Designing a minibinder against a RimI-like acetylase

The target is a ribosomal protein S18 acetylase RimI-like enzyme from Roseobacteraceae.

Target sequence: MTIEARSPRAATRADLLACAEIVAAWEAGNDWMTPGPDAGTLAGYLDAAFDAREIWVIGDPVVGYASVDPATGKLGAIYCAQTGQGLGLRLMDRAKEGRDMLWLTTHAPNTGAQGFYRREGFTQTATLPGEPPHDDIPLYRMEWRR

Starting binder sequence: MSPDEEIIRLAMELMKDARAVEVEEEGGRFFLVVSLKADGPDDPPLVFEVTANQARELRTALRYAYQ

Modelled complex:
Amino acid sequence: MTIEARSPRAATRADLLACAEIVAAWEAGNDWMTPGPDAGTLAGYLDAAFDAREIWVIGDPVVGYASVDPATGKLGAIYCAQTGQGLGLRLMDRAKEGRDMLWLTTHAPNTGAQGFYRREGFTQTATLPGEPPHDDIPLYRMEWRR
Amino acid sequence: MSPDEEIIRLAMELMKDARAVEVEEEGGRFFLVVSLKADGPDDPPLVFEVTANQARELRTALRYAYQ
Repeated sequence: MTIEARSPRAATRADLLACAEIVAAWEAGNDWMTPGPDAGTLAGYLDAAFDAREIWVIGDPVVGYASVDPATGKLGAIYCAQTGQGLGLRLMDRAKEGRDMLWLTTHAPNTGAQGFYRREGFTQTATLPGEPPHDDIPLYRMEWRR
Repeated sequence: MSPDEEIIRLAMELMKDARAVEVEEEGGRFFLVVSLKADGPDDPPLVFEVTANQARELRTALRYAYQ
């Protein structure tokens, strides 16, 4: 991976299938959840909201992405298919740029992601009911403030 | 295309022109609620009553769309 490919870049709509494939693969790899929609369906959902989101991708080919709702500061997604190379941290640093707060929800069994969020300065502020398609899995709201 | 697929498609198309797309519940009834970008802050949203199954499918689609 080149030095430039290790830096986040703004996504285009052409990146959204790769982003969706990362989500679908991550969900399929977790024993505690039933996989959601397939990658083609997910890409359609991401495309519908594309203009309302700040989306960054990392890698060539794309191996990770983050998505922020600029209106609320919600970090809606942060995924990296490649581990151990600091790519998730680079995406998180980019998500934090230009803002004083981020919030997210994460599934209670997703303890690996929660560990990452705590190291990145997030704290849990609420426990929430699960949402479709994973209604039976509680969510934690976590917040970061500069 | 099933009615459930059609409501998802409608919601996704409207999202491109919307400030907000939400599913609301009142009294056991479910509603797709759309606030368009072109609307002023005092304009009423578009409201479509949906079935419980459609509401579930919409909540799934919206959750992933806002990732």

All structures and effects on binding are computed rather than measured, with each outcome reflecting how a modelled interface was judged.

1. What does R56S do to the starting binder? It is predicted to impair binding. R56, on the binder's second helix, rests against target P132 and forms a salt bridge with target D135. Short, neutral serine loses the bridge and hardly reaches the proline, while binder T60 loses contact with target P37. The starting binder remains the parent sequence.

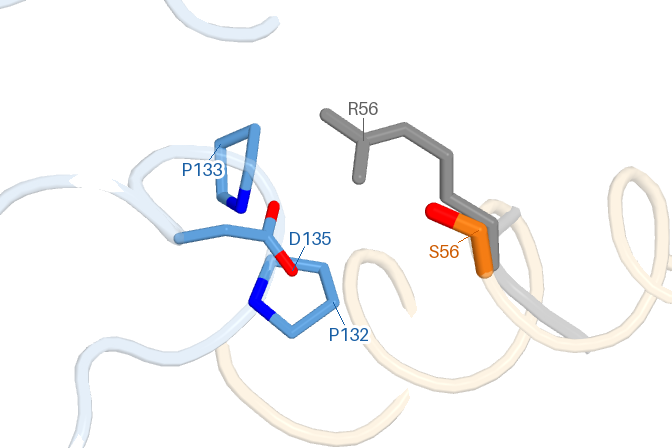
R56S near target P132, P133 and D135, with the old side chain gray, the new one orange and target residues blue. Only one of the repeated predictions is pictured each time, with dashes for its possible hydrogen bonds; the text follows the consensus of the predictions, so the two can differ.

2. How does R56E compare with the parent sequence? It is a much poorer predicted binder. Glutamate puts a negative charge beside target D135, so repulsion probably replaces attraction. Binder R63 also trades its hydrogen bonds to target H134 and the P132 backbone for a salt bridge with E131. The mutation is dropped.

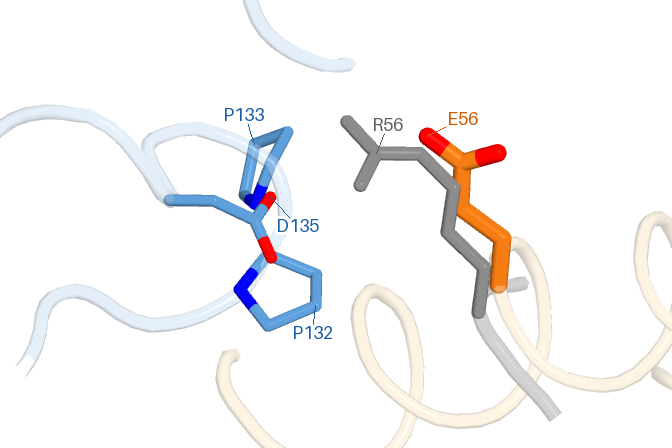
R56E beside target P132, P133 and D135.

3. What happens with M12R, on the first helix? The variant is expected to be a weaker binder. Methionine lies against target Y45 and A48, whereas arginine meets G44 and A48. Among other shifts, binder M15 loses target A49, and binder R63 and Q67 each give up a hydrogen bond. This largely nonpolar patch may prefer an uncharged partner, and M12 stays.

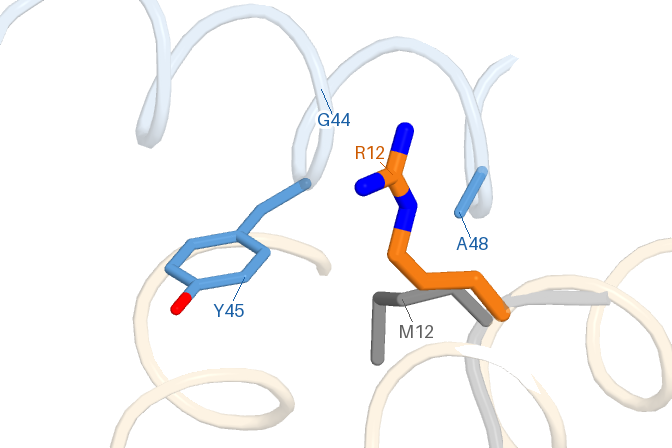
M12R with target G44, Y45 and A48.

4. What follows from A61M, on the second helix? This mutation is predicted to improve binding. Like alanine, methionine touches target Y45, and its longer, flexible side chain may fit the ring better. Binder M12 gains target G44 and binder Y66 gains target A49, although binder Y64 loses Y45. The A61M variant becomes the parent sequence.

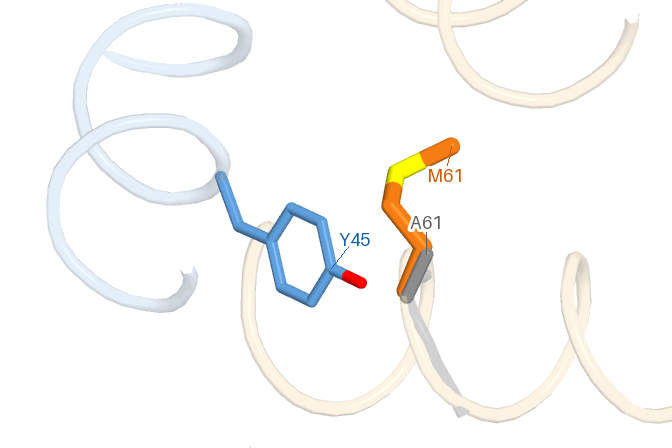
A61M next to target Y45.

5. How does M12Y/R56I fare? It is expected to be a much weaker binder. Tyrosine keeps methionine's contacts with target G44 and A48 but misses Y45. Isoleucine only grazes target P132 and cannot pair with D135. The lost salt bridge is a plausible cause, given the earlier trials, but either mutation could contribute. Neither is kept.

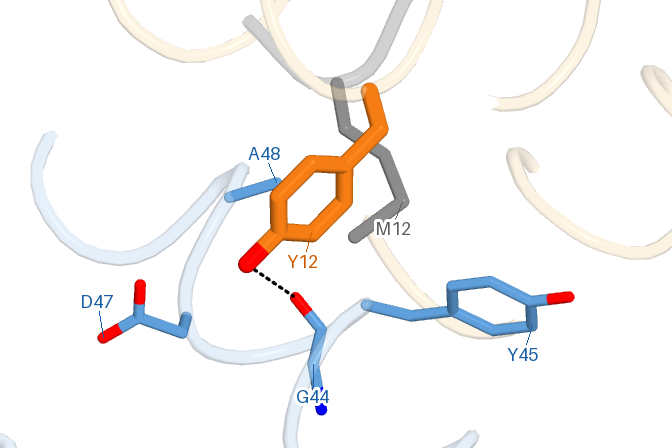
M12Y among target G44, Y45, D47 and A48.

6. What is the effect of R59W/Q67F? Predicted binding is about the same. Tryptophan rests on target P132, as arginine does. At the binder's tail, phenylalanine touches target V23 and A77 in place of G76 and A77, and retains the backbone hydrogen bonds to target R53 and S67. The aromatic pair brings no clear net gain, so the parent sequence stands.

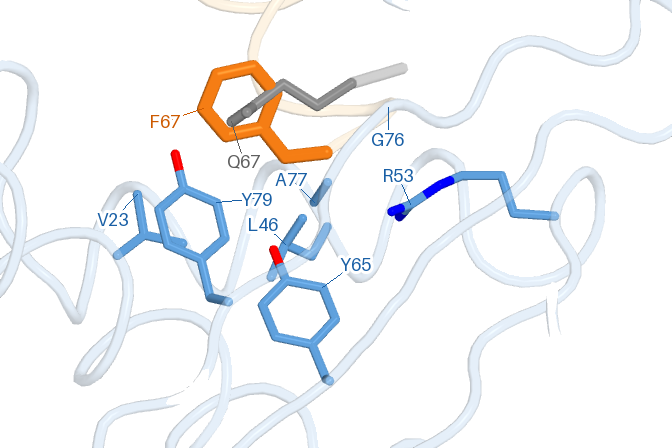
Q67F with target V23, L46, R53, Y65, G76, A77 and Y79.

7. What does M12R do now that M61 is present? It again gives a poorer predicted binder and is set aside. Arginine touches target G44, Y45 and A48 just as methionine does, so the contacts do not explain the result. The cost of pulling a charged group away from water is one possibility.

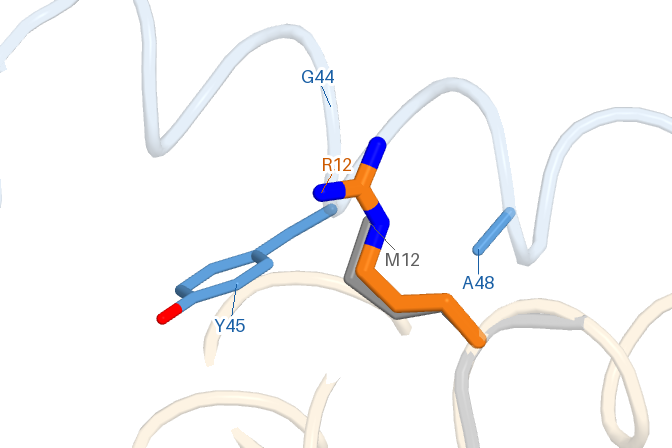
M12R beside target G44, Y45 and A48.

8. What comes of R56H/A65E? The pair is predicted to impair binding severely. In the parent sequence, R56 pairs with target D135 and A65 sits against target Y45. The variant cannot be placed reliably on the target, so its contacts are unknown. Losing the salt bridge or burying an acid could each be costly, and both mutations are discarded.

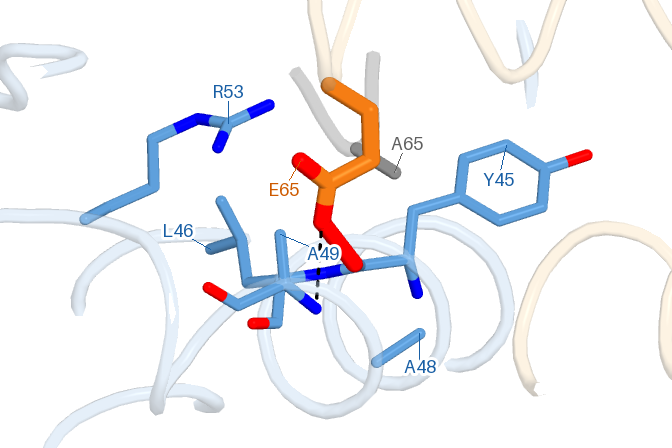
A65E with target Y45, L46, A48, A49 and R53.

9. How does the binder respond to M15I/T60I? It is expected to be a stronger binder. I15 keeps methionine's contacts with target A48 and A49, while I60 adds target P132 to threonine's P37 and P133. Binder Y64 regains target Y45, and binder Q67 touches target L46 and hydrogen-bonds to target Y65. Nonpolar isoleucine plausibly suits the prolines, though neither mutation is tested alone. Both join A61M in the parent sequence.

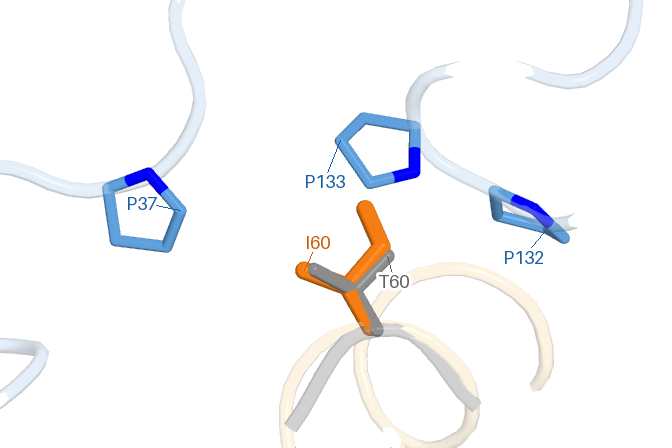
T60I among target P37, P132 and P133.

10. Where does R56W/R63E lead? The result is a poorer predicted binder. Tryptophan spreads over target P132, P133 and D135 but forms no salt bridge. Glutamate only brushes target E131 and P132, without arginine's hydrogen bonds to H134 and the P132 backbone. Extra packing apparently cannot replace these polar contacts, and both arginines stay.

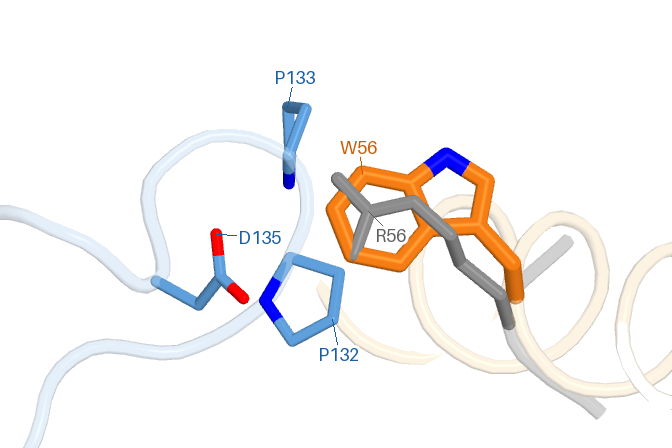
R56W alongside target P132, P133 and D135.

11. What does A65W change? It is predicted to impair binding sharply. Alanine's contact with target Y45 gives way to contacts with A48 and A49, plus hydrogen bonds to A48 and R53. Binder I15, however, loses both of those target alanines, which suggests that the bulky ring crowds out the first helix. The parent sequence is unchanged.

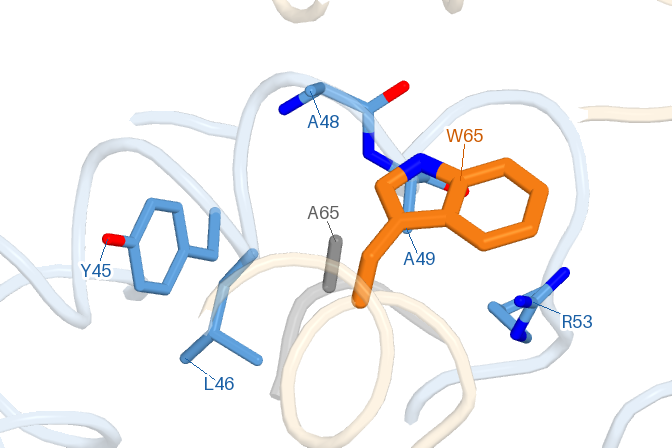
A65W near target Y45, L46, A48, A49 and R53.

12. How does R63P turn out? This variant is expected to be a far weaker binder. Proline makes no lasting target contact, forfeiting the hydrogen bonds to target H134 and the P132 backbone. It may also distort the second helix, since binder I60 loses target P37 and binder Y64 loses target P133. R63 is retained.

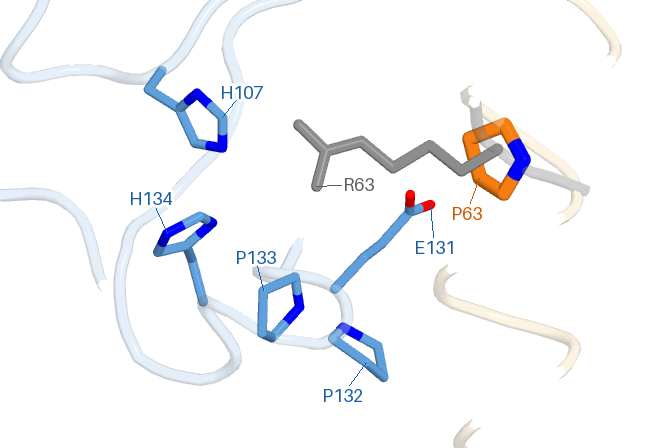
R63P with target H107, E131, P132, P133 and H134.

13. What about A65I? It makes a much poorer predicted binder. Isoleucine keeps alanine's contact with target Y45, reaches A48 and hydrogen-bonds through its backbone to R53. Yet binder I15 again loses target A48 and A49, and binder M12 loses target G44. A branched side chain seems too large here as well, so A65 stays.

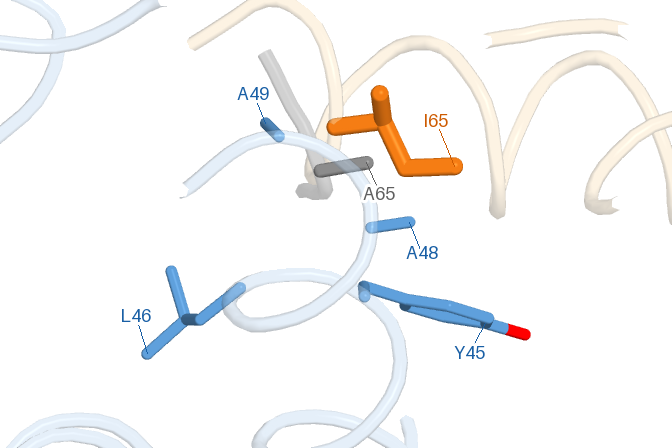
A65I beside target Y45, L46, A48 and A49.

14. What results from K16R/A65R? Together they are predicted to impair binding. Binder position 16 scarcely meets target A48 with either side chain. R65 keeps target Y45 and adds A49, but binder I15 loses A49, binder Y64 loses Y45 and binder Q67 loses target L46. Crowding at position 65 would fit the earlier trials, though its share is not isolated. Neither mutation is carried forward.

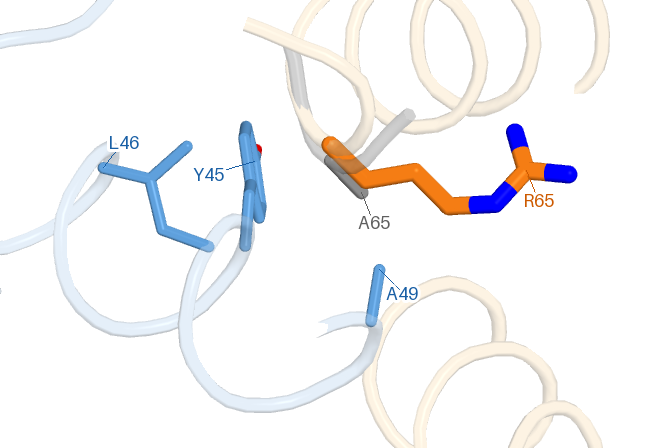
A65R next to target Y45, L46 and A49.

15. How does K16T/Y64L compare? It is expected to be a much weaker binder, and no dependable bound arrangement emerges. In the parent sequence, K16 is peripheral, whereas Y64 hydrogen-bonds to target E27 and nestles among P37, L42, Y45 and P133. Leucine lacks both ring and hydroxyl, making Y64L the likelier cause, although K16T may contribute. The pair is dropped.

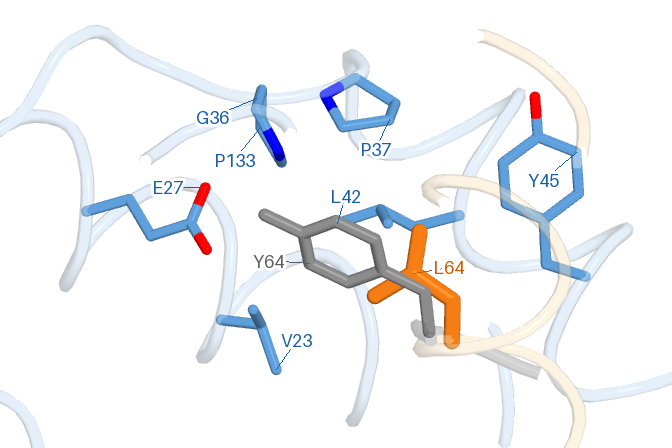
Y64L laid onto the parent sequence's pose, with target V23, E27, G36, P37, L42, Y45 and P133.

16. What difference does R59L make? Predicted binding is essentially unchanged. Leucine settles against target P132, which arginine only skims in the parent sequence. As with tryptophan earlier, the result suggests that contact from this position matters little. R59 is kept.

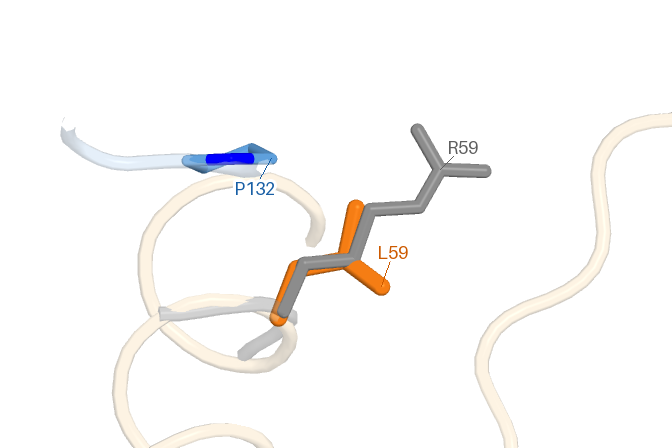
R59L near target P132.

The best design overall is M15I/T60I/A61M, from trial 9. It is a far better predicted binder than the starting sequence, and its interface is modelled with confidence.

Final binder sequence: MSPDEEIIRLAMELIKDARAVEVEEEGGRFFLVVSLKADGPDDPPLVFEVTANQARELRIMLRYAYQ

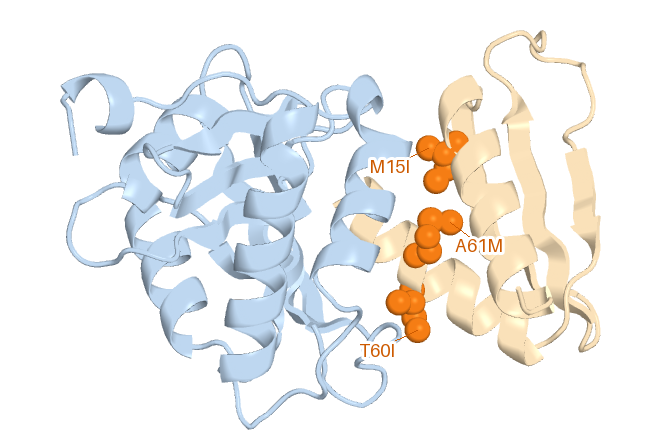
The final complex, with the target pale blue, the binder pale orange and the M15I/T60I/A61M side chains as orange spheres.

Against this target, the predictions favor nonpolar side chains along the target helix bearing G44, Y45, A48 and A49, supplied by binder M12, I15, M61 and a small A65. Binder I60, favored together with I15, covers target P37, P132 and P133. Polar contacts complete the interface: binder R56 pairs with target D135, binder R63 hydrogen-bonds to target P132 and H134, and the binder's aromatic Y64 hydrogen-bonds to target E27. The backbone of binder positions 66 and 67 holds target R53 and S67, while the side chains at 59 and 67 appear more tolerant. The predictions argue against replacing the binder's R56, R63 or probably Y64, placing arginine at 12, or enlarging 65, where new contacts come at the expense of those made by the first helix.